# Fitting a helical minibinder to a ricin-type domain

A surface that mixes small nonpolar patches with polar side chains poses a chemical problem: a binder has to cover the greasy parts without stranding polar groups away from water. The target here, a RICIN domain-containing protein from Streptomyces iranensis, offers such a site, with proline, leucine, methionine and isoleucine among asparagines and histidines.

Target sequence: MSHKLKWTLRVNLAAVITATTTVGLFASDASAANNTFIRNLSYNQCIASLNNHAGLTAKYCRSGNPLHLWDRRGATIRMAHTNICLDSNSAGDVYIRGCNGGKYQKWTYPAGNYVRNAKTGKYLTQHGPAIEAWGGKSNAGKWKFSGGN

Starting 63-residue minibinder: MTEKEKDEVIELAFALLNRPVSEEEKEKLKKNPELVKKLSEAMKTPNDLKELQEKIRELLKKY

A model of the two together, with the target as the first chain:
């Protein structure tokens, strides 16, 4: 899915070329990653949804387990194939909830493999089996979106 | 939907109900394209996991 191109401008003499328009077509999903693990780089474990609505846990990554798989869509991170979003709150809890468009469900990706909540500025972080949003950068807050089915 | 996407939707449906699904069962379910379509739609509609699980149970029961 969605978003892609560029321009070259020449001065003096040369004509130019290429209009590269990516705007509006797929702008919201410039870095979409479908059906992948979210793997902690310190612990080599994956964020897994539970088959209830209570929360998330870290587990060793399992190919073919759909509860370990996530879609990155624009600023949201969703259980794969769903509109159920990774969510957070001011206390730094991290859980899943139906996607609502709010900034607590929006995440940014600062350099260094971090995942940062757009509302709180806290970082997605693994502490043992717990997944939470923590106020500082740490090795336990470094993630990779790759692998999966 | 591709065959892979159908498989993924079926596998997710059963995982959400904490039930295994065999390759034979997946092939049987894929022979009902309306069921697979309805499961895929259900994945995109509810705003919570419990509601999704109940919808999946309803759809599988109609079989």
């Amino acid at each position: 899915m969605s978003h892609k191109l560029k321009w070259t401008l020449r001065v003096n003499l040369a004509a130019v070329i290429t209009a590269t328009t990516t705007v509006g077509l797929f702008a919201s999903d410039a870095s979409a990653a479908n059906n992948t693990f979210i793997r902690n780089l310190s612990y080599n474990q994956c964020i897994a949804s539970l088959n209830n609505h209570a929360g998330l846990t870290a587990k060793y990554c399992r190919s073919g387990n759909p509860l370990h798989l996530w879609d990155r869509r624009g600023a949201t991170i969703r259980m794969a194939h769903t509109n159920i979003c990774l969510d957070s709150n001011s206390a730094g809890d991290v859980y899943i909830r139906g996607c609502n468009g709010g900034k607590y469900q929006k995440w940014t990706y600062p350099a260094g493999n971090y995942v940062r909540n757009a509302k709180t500025g806290k970082y997605l972080t693994q502490h043992g089996p717990a997944i939470e949003a923590w106020g500082g950068k740490s090795n336990a807050g470094k993630w990779k979106f790759s692998g999966g089915n | 939907m591709t065959e892979k996407e159908k498989d993924e939707v079926i596998e997710l449906a059963f995982a959400l109900l904490n039930r295994p699904v065999s390759e034979e069962e997946k092939e049987k379910l894929k022979k009902n394209p309306e069921l697979v379509k309805k499961l895929s739609e259900a994945m995109k509609t509810p705003n919570d996991l419990k509601e999704l699980q109940e919808k999946i149970r309803e759809l599988l029961k109609k079989y």

Every structure and every effect on binding described here is computed, not measured. Each candidate is made from the template, the best design so far, and compared with it. Mutations are always in the binder, and the residues they are said to touch belong to the target.

## 1. Leu12Met

Leu12, in the binder's first helix, rests on target Pro66. Relative to the starting design, Leu12Met is predicted to bind better, and it becomes the template. Methionine keeps Pro66 and also reaches Met79, probably because its unbranched chain extends farther. Binder Val9 and Met43 now pack against target His81, while binder Gln53 loses its hydrogen bond to the Asn51 backbone.

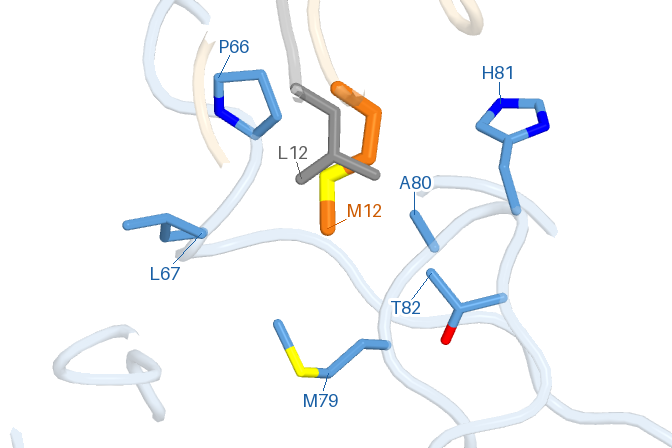
Leu12Met near target Pro66, Met79 and His81, with the old side chain gray, the new one orange and target residues blue. Only one of the repeated predictions is pictured each time, with dashes for its possible hydrogen bonds; some don't hold up in repeat predictions, and the text doesn't count them.

## 2. Ala15Ile, Leu16Val and Met43Trp

Ala15 lies against Pro66 and Leu67, and both it and Leu16 hydrogen-bond through their backbones to Asn51. Met43, in helix 3, covers His81 and Thr82 and pairs its backbone with that of Asn83. Predicted binding falls sharply, and the template stays. No reliable complex emerges. Added bulk or helix-weakening β-branches could be responsible, but the mutations cannot be separated.

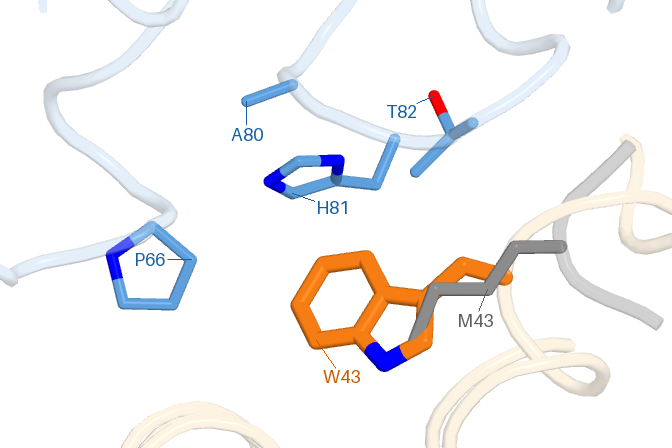
Met43Trp beside target Pro66, Ala80, His81 and Thr82.

## 3. Leu16Phe

Leu16, in helix 1, meets the target through its backbone hydrogen bond to Asn51. With phenylalanine there, association is strongly disfavored in the prediction, so the mutation is dropped. The binder has no dependable placement. Phenylalanine could make the same backbone bond, which suggests that the ring itself fits poorly.

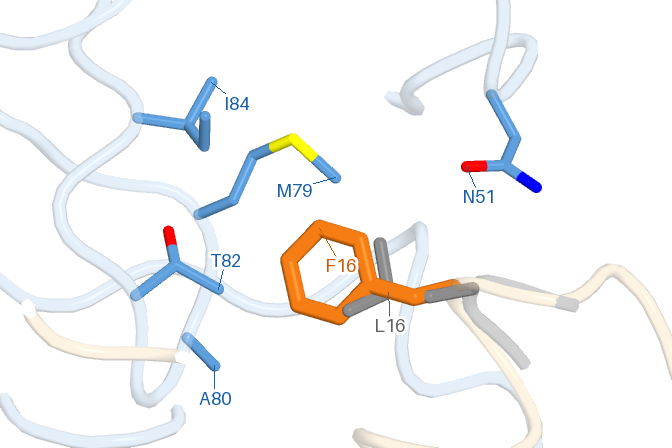
Leu16Phe laid onto the template's pose, near target Asn51, Met79 and Ile84.

## 4. Met12Phe

Met12 spans Pro66 and Met79. Met12Phe is a large predicted setback and is not kept. The modelled complex is too uncertain to read, but a rigid ring may not fit where leucine and methionine do.

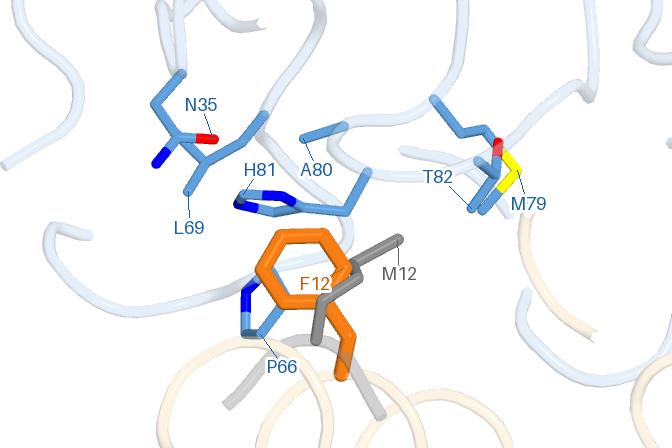
Met12Phe among target Pro66, Leu69, Met79 and His81.

## 5. Ala15Phe, Leu49Tyr and Lys50Leu

Ala15 sits on Pro66 and Leu67. In helix 4, Leu49 touches Asn51 and Asn52, and Lys50 touches His53. Together these mutations produce much weaker predicted binding, and the template stands. No credible pose remains. Crowding at position 15 is plausible, though either other mutation could contribute.

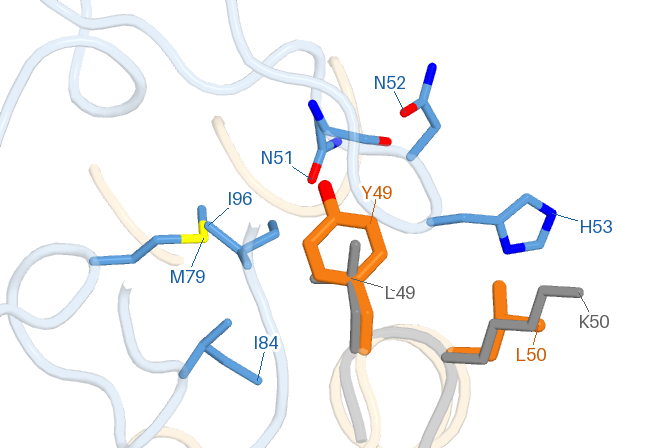
Leu49Tyr and Lys50Leu laid onto the template's pose, near target Asn51, Asn52, His53 and Ile84.

## 6. Glu8Thr, Leu16Ser and Thr45Tyr

Glu8, in helix 1, packs against and hydrogen-bonds to Asn35 and His81. Leu16 has its backbone bond to Asn51, and Thr45, in helix 3, grazes Asn83. Relative to the template, this candidate is expected to bind far worse and is discarded. Without a trustworthy complex, no single mutation can be blamed.

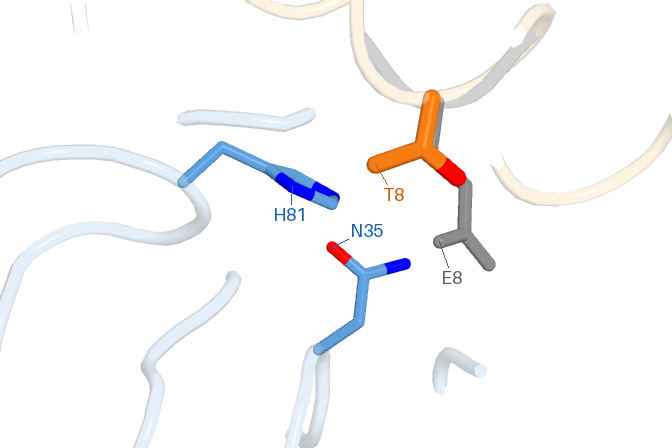
Glu8Thr laid onto the template's pose, beside target Asn35 and His81.

## 7. Lys4Tyr

Lys4, near the start of helix 1, only brushes Asn149. Predicted binding decreases with tyrosine, so lysine stays. The new pose is uncertain, and so faint an original contact does not explain the loss.

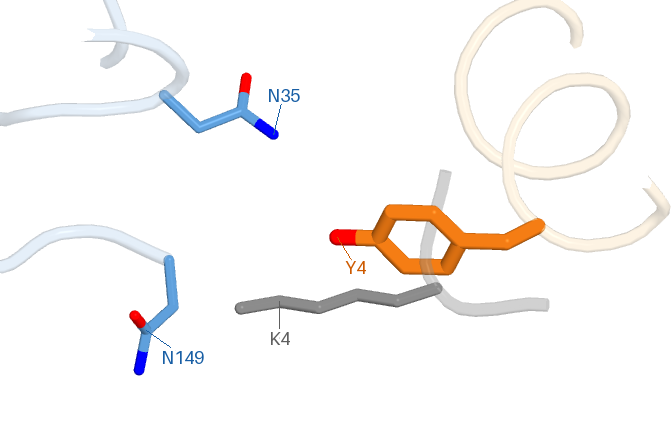
Lys4Tyr near target Asn35 and Asn149.

## 8. Val9Glu, Pro46Ala and Leu52Tyr

Val9, in helix 1, packs against His81. Pro46, in the loop after helix 3, skims Asn83, and Leu52, in helix 4, rests on Thr82. The computed association is heavily disfavored, leaving the template unchanged. No convincing arrangement is found. A charge at position 9 or a larger ring at 52 might disturb packing, but neither is tested alone.

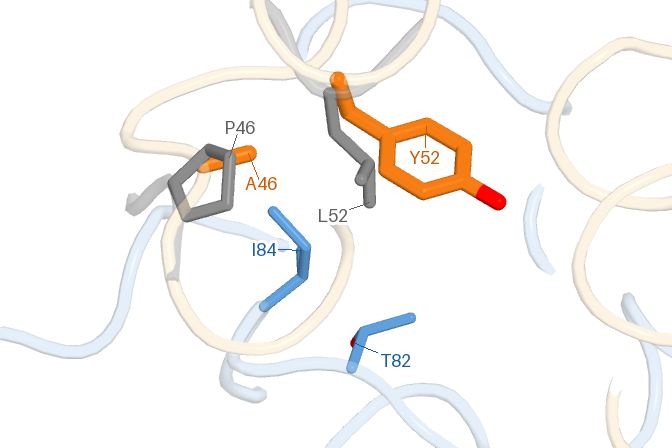
Leu52Tyr and Pro46Ala laid onto the template's pose, near target Thr82 and Ile84.

## 9. Lys44Arg, Pro46Arg and Gln53Arg

Lys44, in helix 3, makes a backbone hydrogen bond to Asn83, but its positive charge lies close to that of Arg73. Pro46 grazes Asn83, and Gln53, in helix 4, grazes Asn51. The set is a predicted improvement and becomes the template.

Arg53 packs against Asn52, while Arg44 and Arg46 touch the target only lightly. Binder Asn47 gains a hydrogen bond to the Cys99 backbone, although Val9 slips off His81 and Met12 off Met79. Replacing proline may let the loop settle differently, but the credit belongs to the group.

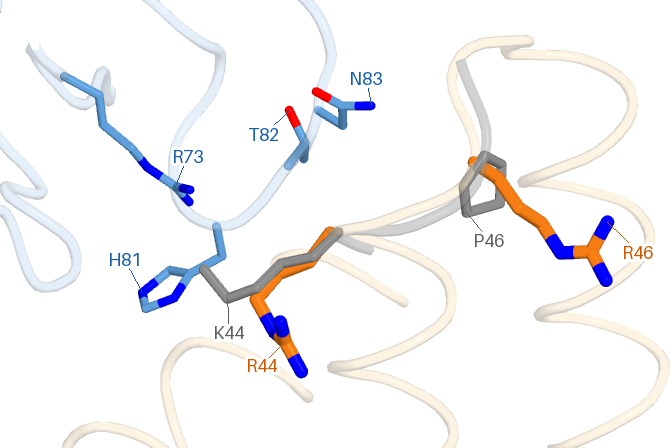
Lys44Arg and Pro46Arg near target Arg73, His81, Thr82 and Asn83.

## 10. Ala15Arg

The methyl group of Ala15 lies against Pro66 and Leu67. Arginine produces far weaker predicted binding and is rejected. The complex cannot be modelled with confidence. A long, charged side chain probably suits this nonpolar patch poorly, and the earlier candidates carrying isoleucine or phenylalanine here are consistent with limited room.

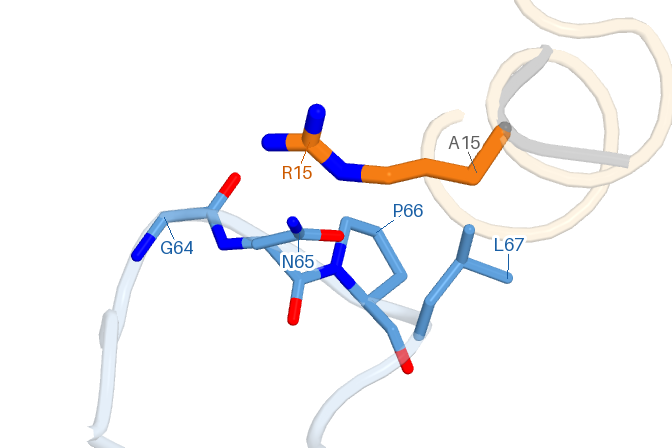
Ala15Arg laid onto the template's pose, near target Asn65, Pro66 and Leu67.

## 11. Glu25Ile

Glu25, in helix 2, has no consistent contact with the target. Relative to the template, Glu25Ile is predicted to bind better and is carried forward. Isoleucine makes no steady contact either, so the interface offers no explanation; an effect on the binder's own fold is possible.

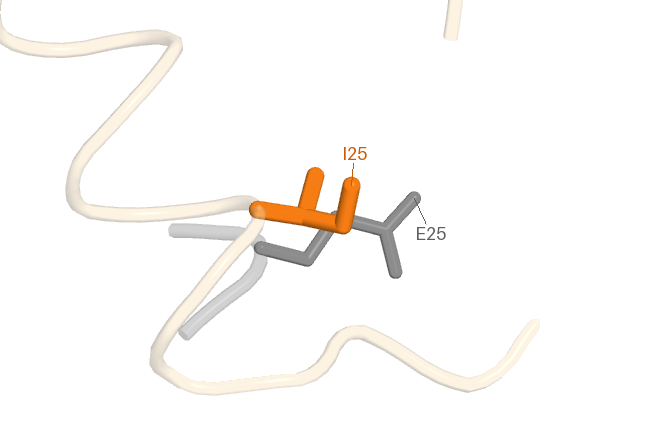
Glu25Ile, with no target residue close enough to draw.

## 12. Val21Leu

Val21, in the loop after helix 1, makes no lasting target contact. Predicted binding decreases with leucine, and valine is retained. Leucine also stays clear of the target, so contacts do not account for the difference.

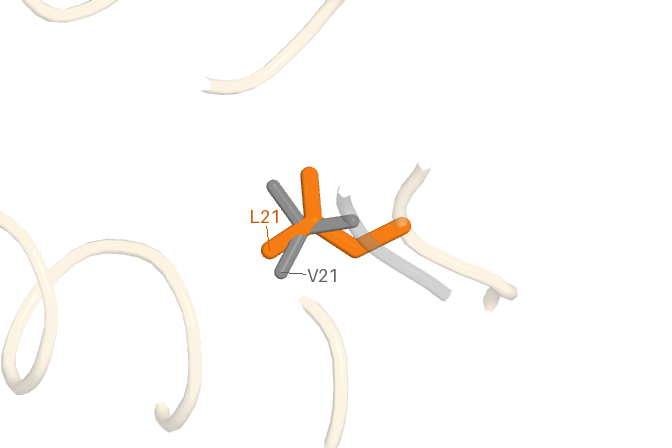
Val21Leu, with no target residue near enough to show.

## 13. Glu8Thr

Glu8 still hydrogen-bonds to Asn35 and His81. With threonine, predicted association is about on par with the template, which stays. Thr8 only brushes Asn35, Ala80 and His81. Binder Glu11 gains packing on Pro66 and Arg44 on His81, while Ala15 loses Pro66.

The glutamate's hydrogen bonds thus seem dispensable, perhaps offset by these shifts. That points to Leu16Ser or Thr45Tyr in candidate 6, although its template was different.

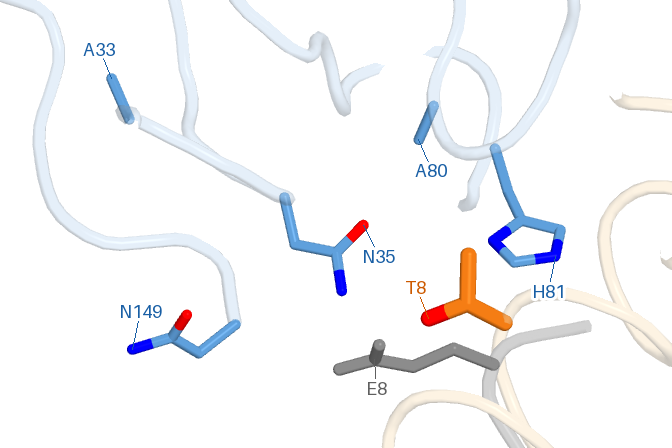
Glu8Thr beside target Asn35, Ala80 and His81.

## 14. Ile10Ser

Ile10, in helix 1, has no persistent target contact. Ile10Ser is roughly neutral in the prediction and is not adopted. Serine also makes no regular contact, suggesting that the interface asks little of this position.

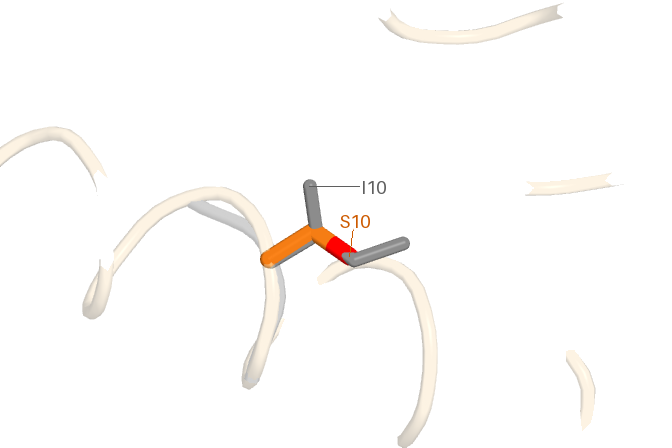
Ile10Ser, with no target residue within drawing range.

## 15. Glu11Ala, Leu49Phe and Arg53Ser

Glu11, in helix 1, grazes Pro66. In this template, Leu49 rests on Ile84, and Arg53 packs against Asn51 and hydrogen-bonds to its backbone. The combination produces tighter predicted binding and becomes the template.

Phe49 spreads across His53, Ile84 and Ile96, Ala11 settles onto Pro66, and Ser53 only skims His53. Binder Lys4 gains a hydrogen bond to the Asn149 backbone. Broader nonpolar packing plausibly outweighs the lost arginine contacts, though no mutation is isolated. The related Tyr49 in candidate 5 came with different partners, so it says little against a ring here.

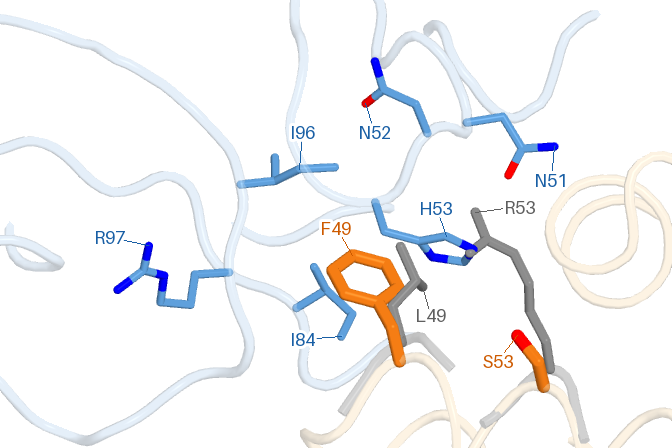
Leu49Phe and Arg53Ser near target Asn51, His53, Ile84 and Ile96.

## 16. Met12Ala

Met12 now packs against Pro66, Met79 and Ala80. Relative to the template, Met12Ala is expected to bind far worse, so methionine remains. Alanine makes only glancing contact with Pro66, Ala80 and His81. Binder Lys4 loses its bond to Asn149, and Met43 leaves Thr82. Alanine probably underfills a space that leucine partly fills, methionine fits and phenylalanine crowds.

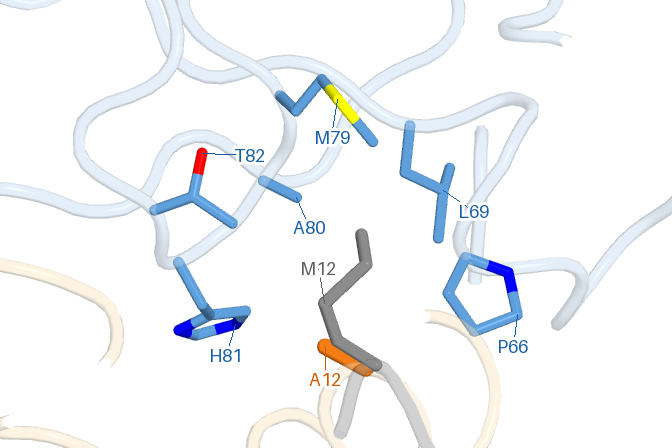
Met12Ala among target Pro66, Met79, Ala80 and His81.

## What this target wants

The best design is candidate 15: MTEKEKDEVIAMAFALLNRPVSEEIKEKLKKNPELVKKLSEAMRTRNDFKELSEKIRELLKKY

It differs from the start by Glu11Ala, Leu12Met, Glu25Ile, Lys44Arg, Pro46Arg, Leu49Phe and Gln53Ser. It is predicted to bind far better, with a confidently modelled interface.

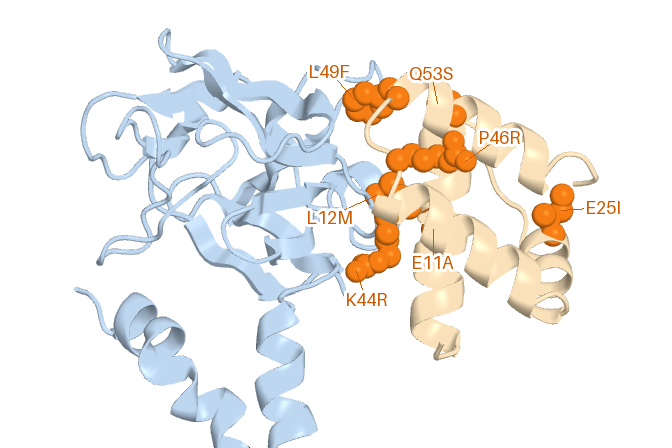
The final complex, with the target pale blue, the binder pale orange and side chains that differ from the start as orange spheres.

The predictions favor closely fitted nonpolar side chains. The clearest case is a flexible methionine at binder position 12, against target Pro66, Met79 and Ala80, with alanines at 11 and 15 lying on the Pro66 patch. Binder Val9 and Met43 cover target His81, and Phe49 covers target His53, Ile84 and Ile96, though these choices are not tested singly.

Polar contacts in the model often use backbone atoms: binder Met43 and Thr45 bond to target Asn83, Asn47 to Cys99, and Lys4 to Asn149. Binder Glu8 bonds to target Asn35 and His81, but threonine does about as well. Binder Arg44 remains near target Arg73, a like-charge pairing left unresolved. Away from the interface, the predictions prefer Ile25 and Val21 for unclear reasons.

They disfavor phenylalanine at binder positions 12 and 16, alanine at 12, arginine at 15 and tyrosine at 4. Along helix 1, the size and shape of a side chain appear to matter more than simply adding hydrophobic surface.